User: The target is a MoaD/ThiS family protein.

Target sequence: MLVRVLLFAACRRAVENKDSIVVEVPAELDNDGREYCTVETLRKRLPEVLQKLAAHSAVAVNLEYAEAWQRVYSQDEVALIPPVSGG

Starting minibinder: SEERQRRRYGRLSKKLRKRFKKAKSPDEVYEEFAEFVLEEFSGVDEDELRYRIKMAKKKGLSMSEAKSWLLELLKPHVKANVEEEERQQQQQQ

Here is the predicted structure of the unmutated complex.
Amino acid sequence: MLVRVLLFAACRRAVENKDSIVVEVPAELDNDGREYCTVETLRKRLPEVLQKLAAHSAVAVNLEYAEAWQRVYSQDEVALIPPVSGG
Amino acid sequence: SEERQRRRYGRLSKKLRKRFKKAKSPDEVYEEFAEFVLEEFSGVDEDELRYRIKMAKKKGLSMSEAKSWLLELLKPHVKANVEEEERQQQQQQ
Repeated sequence: MLVRVLLFAACRRAVENKDSIVVEVPAELDNDGREYCTVETLRKRLPEVLQKLAAHSAVAVNLEYAEAWQRVYSQDEVALIPPVSGG
Repeated sequence: SEERQRRRYGRLSKKLRKRFKKAKSPDEVYEEFAEFVLEEFSGVDEDELRYRIKMAKKKGLSMSEAKSWLLELLKPHVKANVEEEERQQQQQQ
């Protein structure tokens, strides 16, 4: 499944100032047959250039901070939120 | 240092509270905060700041709740500002 991830600050700079990237992730099926992944799985599939930054960044799913076990569906808005001022 | 962070937060939160008095709606509270942060701190990514504010607006907070929440959000900006200042001073020594 494909997930679009919005990027800001240092994360954006790490990918040539792109506003977002598309990440291919392994999908699981929920009880209704919809494809999803976890935030944890999404983090592992981020491009290598982003791995260190992502370790210090939060993940937002549909404008809410998300836990590692939360489900992400293909239509969800996902953002990688680095520490304030790139600290 | 934590002492510099507390002192700077005290000064800046007082200024921000004065700006919040001009706001007549939750949307105006969020806008005053965004303008304040961009004015007071260098190196702030405006798109990221606006995204964090969009996340806050989704909570549907009252004016007083929004002011309290944004005063808490000011703390990491102060911390980053102090830490960057201290790094630059060490590089000059």

Advisor: All structures and binding effects here are computed rather than measured, and may be mistaken.

User: Say we engineer Y51→L + K58→V into the binder. Gain, loss, or no real change in binding?

Advisor: A large predicted loss. In the starting design, both sit on helix 3. Y51 lies against the target's L6, F8, L63, A79 and I81 and hydrogen-bonds to its E77, while K58 bonds to the target's N62 backbone and pairs with its E64. Leucine and valine cannot form those polar links, and no reliable complex emerges. Either edit could be responsible, and neither is kept.

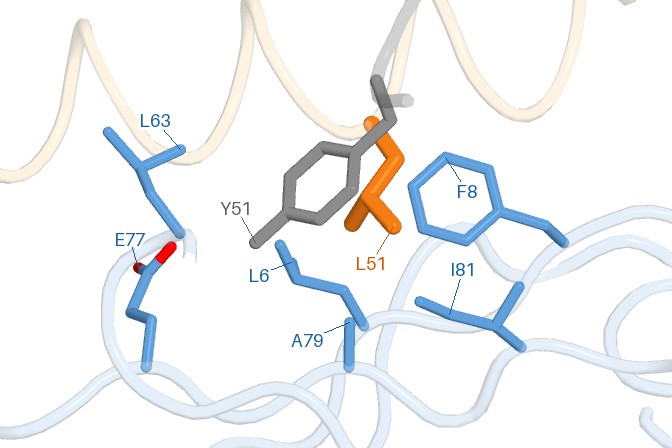
Y51→L near target F8, L63 and E77, with the old side chain gray, the new one orange and target residues blue. The close-ups each come from a single predicted structure, whose polar contacts are dashed; some don't hold up in repeat predictions, and the text doesn't count them.

User: Does M55→I weaken or strengthen binding?

Advisor: It strengthens predicted binding and becomes the running best. On helix 3, methionine touches the target's A60, L63, E64 and Y65; isoleucine keeps only L63 and Y65. Binder D47 and R52 gain packing against target R12 and I81, respectively, so the compact, branched side chain may let the helix settle better.

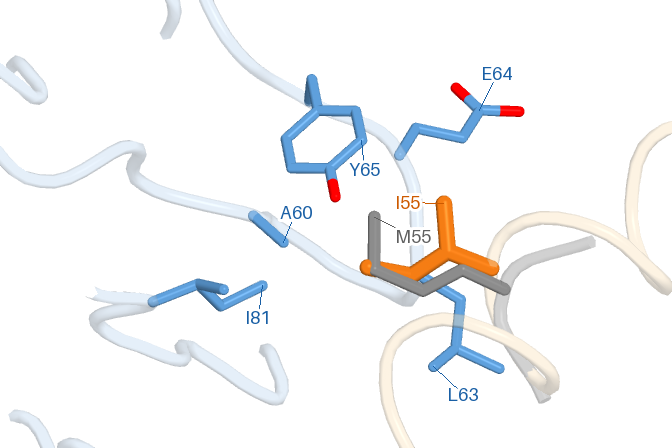
M55→I among target A60, L63, E64 and Y65.

User: How would you characterise the impact of N81→S on the bound state?

Advisor: The modelled bound state is essentially unaltered. This helix 4 asparagine has no lasting target contact, and serine only grazes the target's G86. The running best stands.

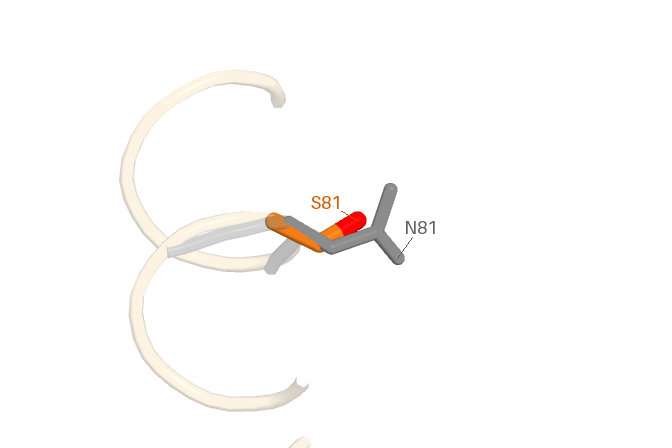
N81→S, with no target residue near enough to draw.

User: What's your best estimate of whether E84→Y strengthens, weakens or preserves binding?

Advisor: Preserves it, by this prediction. Glutamate on helix 4 skims the target's G86, whereas the larger ring rests on G86 and G87. Binder D47 and P76 lose packing elsewhere, perhaps offsetting that. The edit is dropped.

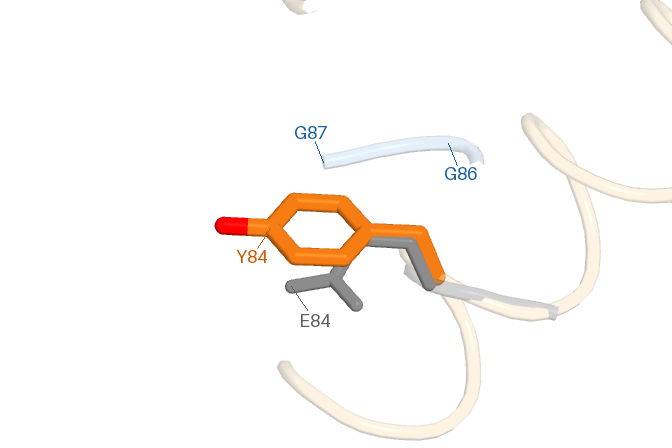
E84→Y beside target G86 and G87.

User: Statement: E48→D + R52→H would impair recognition of the target. True?

Advisor: True, predicted recognition is severely impaired, so both are discarded. On helix 3, the shorter D48 still reaches the target's F8 but not its P82. H52 stays against target I81 but trades arginine's hydrogen bond to the P82 backbone for one to Y65. Letting go of P82 at both positions may explain the drop.

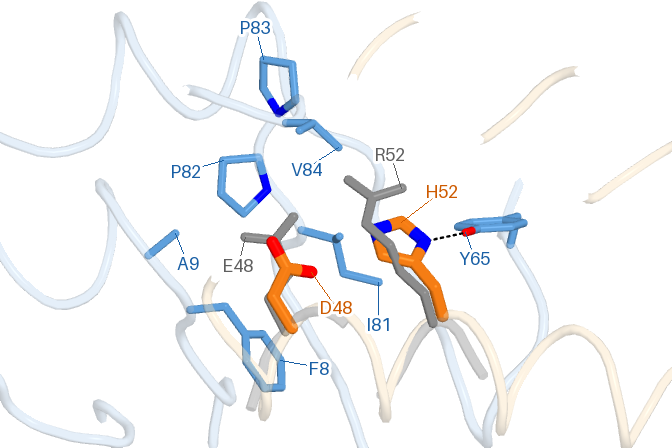
E48→D + R52→H near target F8, Y65, I81 and P82.

User: Say we put in Y51→Q. Gain, loss, or no real change?

Advisor: A large computed loss, with no dependable binding pose. Glutamine can hydrogen-bond, but it lacks the broad ring that covers the target's hydrophobic patch around F8, L63 and I81, which is probably what matters. Y51 stays.

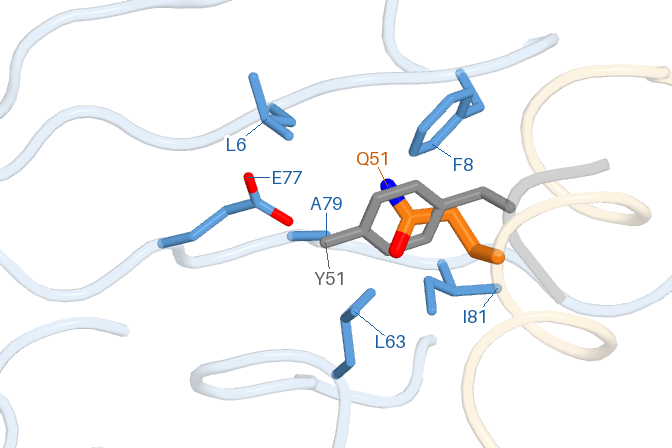
Y51→Q overlaid on the earlier design's pose, near target F8, L63, E77 and I81.

User: Does E84→R weaken or strengthen binding?

Advisor: Neither; predicted binding is steady. Arginine leans on the target's G86 and hydrogen-bonds to its backbone, while binder D47 loses packing on target R12. Even reversing the charge matters little at this peripheral spot, and E84 remains.

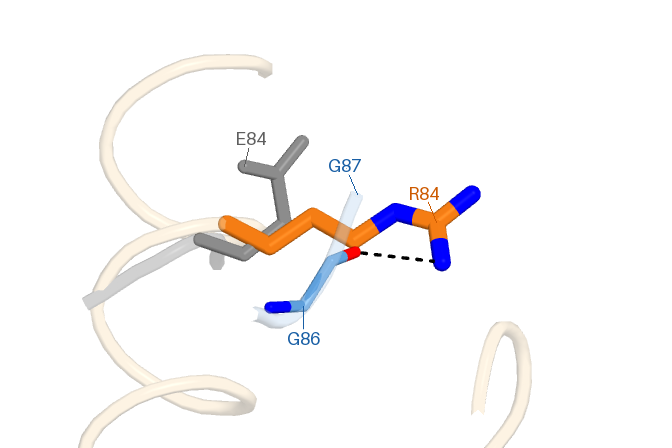
E84→R beside target G86 and G87.

User: How would you describe the impact of E48→Q + H77→Y on the bound state?

Advisor: It is predicted to be stabilised, making this the running best. Q48 keeps glutamate's contacts with target F8 and P82 and adds a hydrogen bond to the P82 backbone, plausibly because an amide can donate one where a carboxylate cannot. On helix 4, Y77 rests on target V84, as histidine does. The gain can't be assigned to either edit alone.

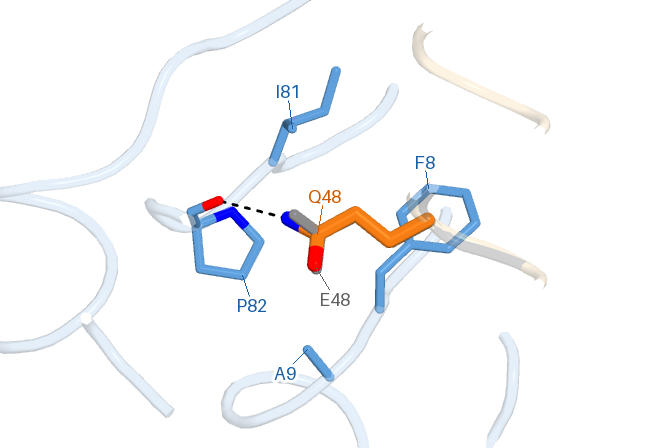
E48→Q near target F8, A9, I81 and P82.

User: Could you estimate whether Y51→K + Y77→N strengthens, weakens or preserves binding?

Advisor: Weakens it greatly, by this estimate, and no trustworthy pose is found. Lysine would put a charge into the target's hydrophobic patch, and asparagine offers less surface to its V84. Given Y51→Q, losing Y51 may be enough by itself. Both tyrosines stay.

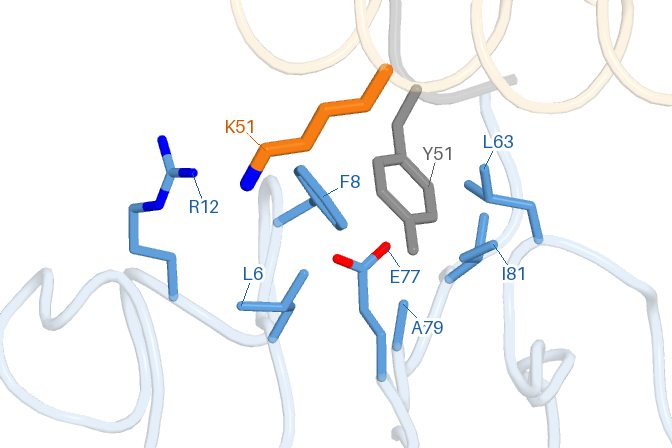
Y51→K overlaid on the earlier design's pose, near target F8, L63, E77 and I81.

User: Statement: R52→K + P76→Q would impair recognition. True?

Advisor: Not true; predicted recognition improves, and this is the new running best. K52 gives up arginine's contacts with target I81 and the P82 backbone and lies against V84, while binder Q48 still bonds to that backbone. Q76 only brushes target V84. The contacts don't explain the gain, though removing a proline may steady helix 4.

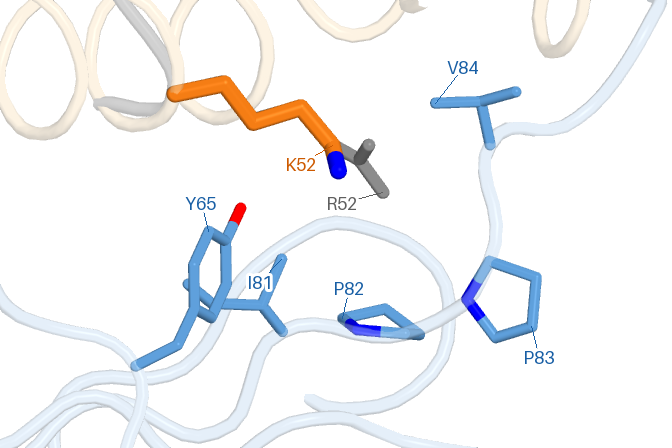
R52→K near target Y65, I81, P82 and V84.

User: Say we introduce Q48→N + Y51→F. Gain, loss, or no real change?

Advisor: A predicted loss, so neither is adopted. N48 retains the target's F8 and the bond to its P82 backbone. F51 covers the same hydrophobic patch but has no hydroxyl for target E77, and binder K52 slips off target V84. The missing hydroxyl is a likely cause, though it isn't tested alone.

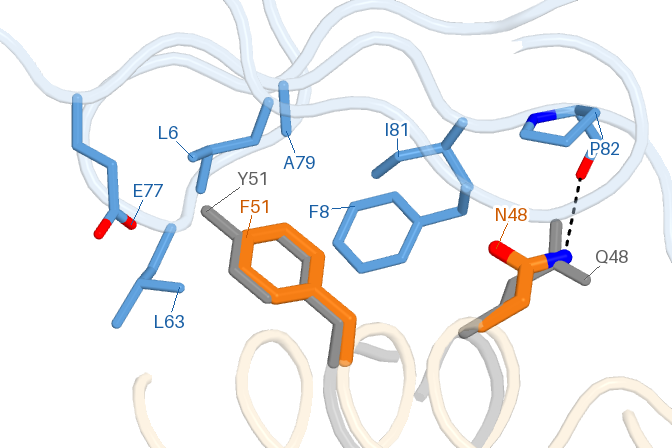
Y51→F + Q48→N among target F8, L63, E77 and P82.

User: Does S42→E + N81→S weaken or strengthen binding?

Advisor: Neither; computed binding holds steady. Binder S42, in a loop, skims target G86 and G87, and N81 now grazes G86. Neither replacement keeps a lasting contact, suggesting these touches count for little. The running best is unchanged.

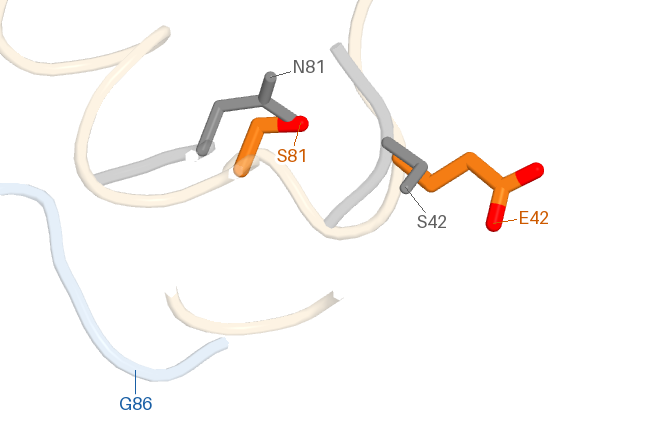
S42→E + N81→S, shown with target G86.

User: How would you characterise the effect of R7→A on the bound state?

Advisor: It is about the same in the prediction. Neither arginine nor alanine at this helix 1 position holds any contact with the target, and the edit is left out.

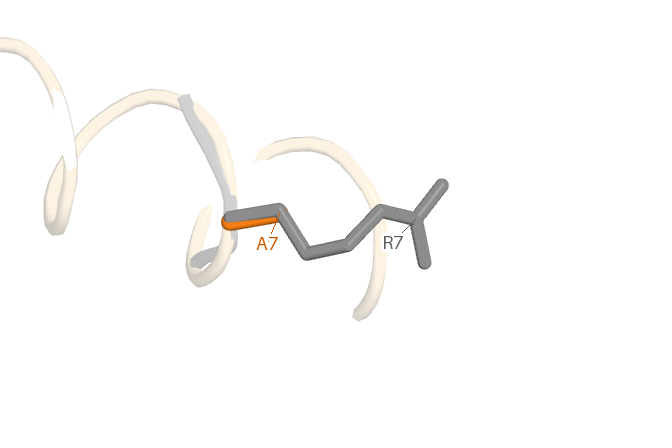
R7→A, with no target residue close enough to show.

User: What's your estimate for Y51→Q + A80→Q: stronger, weaker or preserved binding?

Advisor: Much weaker, by this estimate, with no convincing complex, so both are dropped. A80 on helix 4 nestles against target V84 and S85, where glutamine might be crowded. But Y51→Q alone is already very damaging, so this says little about position 80.

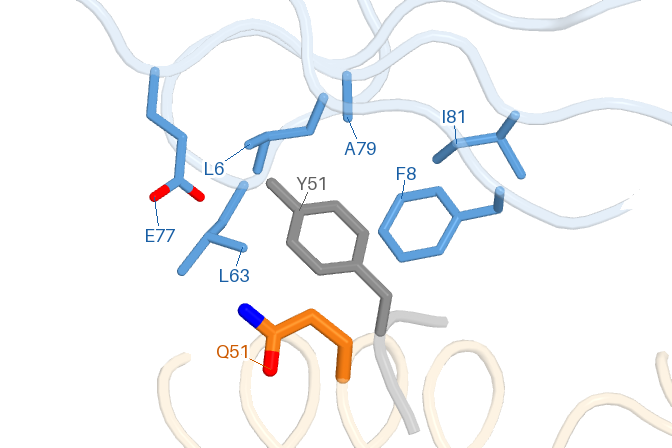
Y51→Q overlaid on the earlier design's pose, beside target L6, F8, L63 and E77.

User: Statement: Q48→R + E84→D would impair recognition. True?

Advisor: Not true; predicted recognition stays steady. R48 keeps target F8 and the P82 backbone bond and also reaches I81, P83 and V84. D84 touches target G86, as glutamate now does. Binder K52 shifts from target V84 to Y65, and binder A80 loses target S85. The contacts rearrange without net benefit, and neither edit is kept.

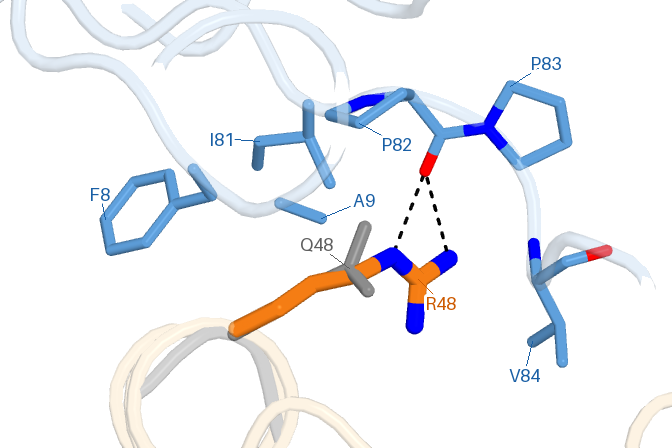
Q48→R near target F8, I81, P82, P83 and V84.

User: Say we make Q48→R + Y51→N. Gain, loss, or no real change?

Advisor: A large predicted loss, leaving no reliable pose. Since R48 is tolerated alongside D84, the likelier cause is asparagine, too small and polar to replace tyrosine on the hydrophobic patch. The running best stands.

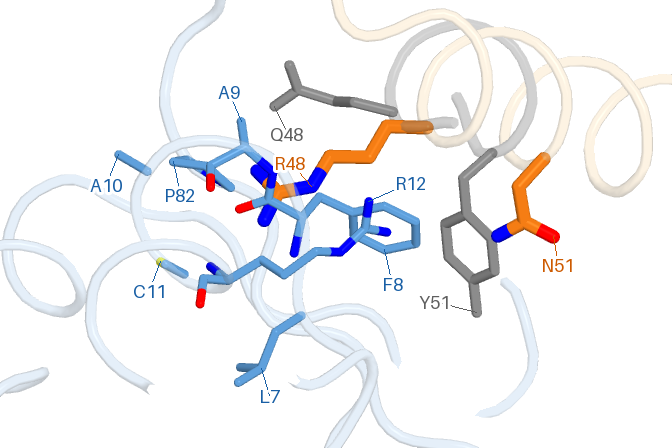
Y51→N + Q48→R overlaid on the earlier design's pose, near target F8, R12 and P82.

User: Does S42→E + L70→A weaken or strengthen binding?

Advisor: It strengthens modelled binding, and both edits are kept. E42 loses serine's faint touch on target G86 and G87, and position 70 on helix 4 has no steady target contact before or after. Elsewhere, binder D45 and K58 gain salt bridges with target R12 and E64, respectively, while binder E84 leaves target G86. The effect seems indirect. S42→E + N81→S makes little difference, which hints at L70→A without isolating it.

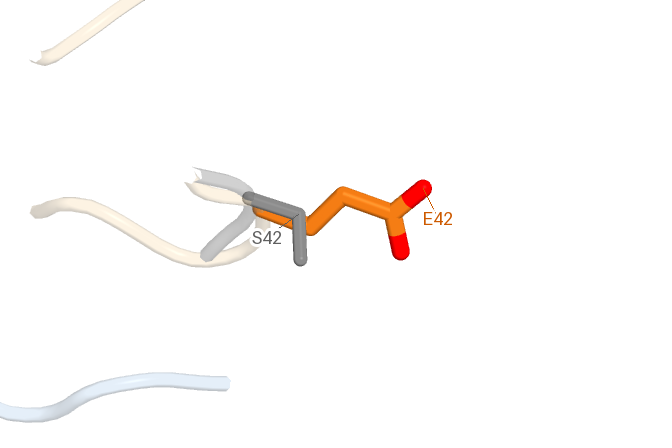
S42→E, with no target residue within drawing range.

User: Which design is best overall, and what does this target want?

Advisor: The best carries S42→E + E48→Q + R52→K + M55→I + L70→A + P76→Q + H77→Y. It is predicted to bind far better than the start, with a confidently modelled interface.

Final sequence: SEERQRRRYGRLSKKLRKRFKKAKSPDEVYEEFAEFVLEEFEGVDEDQLRYKIKIAKKKGLSMSEAKSWALELLKQYVKANVEEEERQQQQQQ

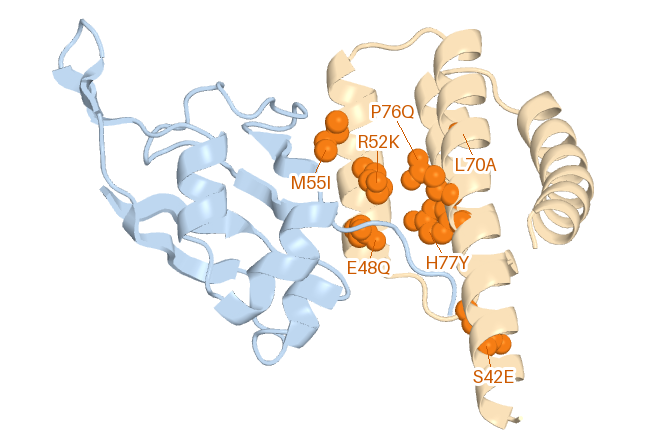
The final complex, with the target pale blue, the binder pale orange and side chains differing from the start as orange spheres.

Above all, the predictions favor tyrosine at binder position 51, with its ring on the target's L6, F8, L63, A79 and I81 and its hydroxyl bonded to E77. Around it, they favor isoleucine at 55 against target L63 and Y65, and a hydrogen-bond donor such as glutamine at 48 for the target's P82 backbone.

The best design also uses acidic D45 and D47 to meet target R12, basic K58 to meet target E64, and K52, Y77 and A80 to pack around target V84, though none of these is tested singly. Extra contact with the target's terminal glycines brings no predicted benefit. The predictions argue against shortening 48 and 52 together to aspartate and histidine, and especially against a non-aromatic side chain at 51.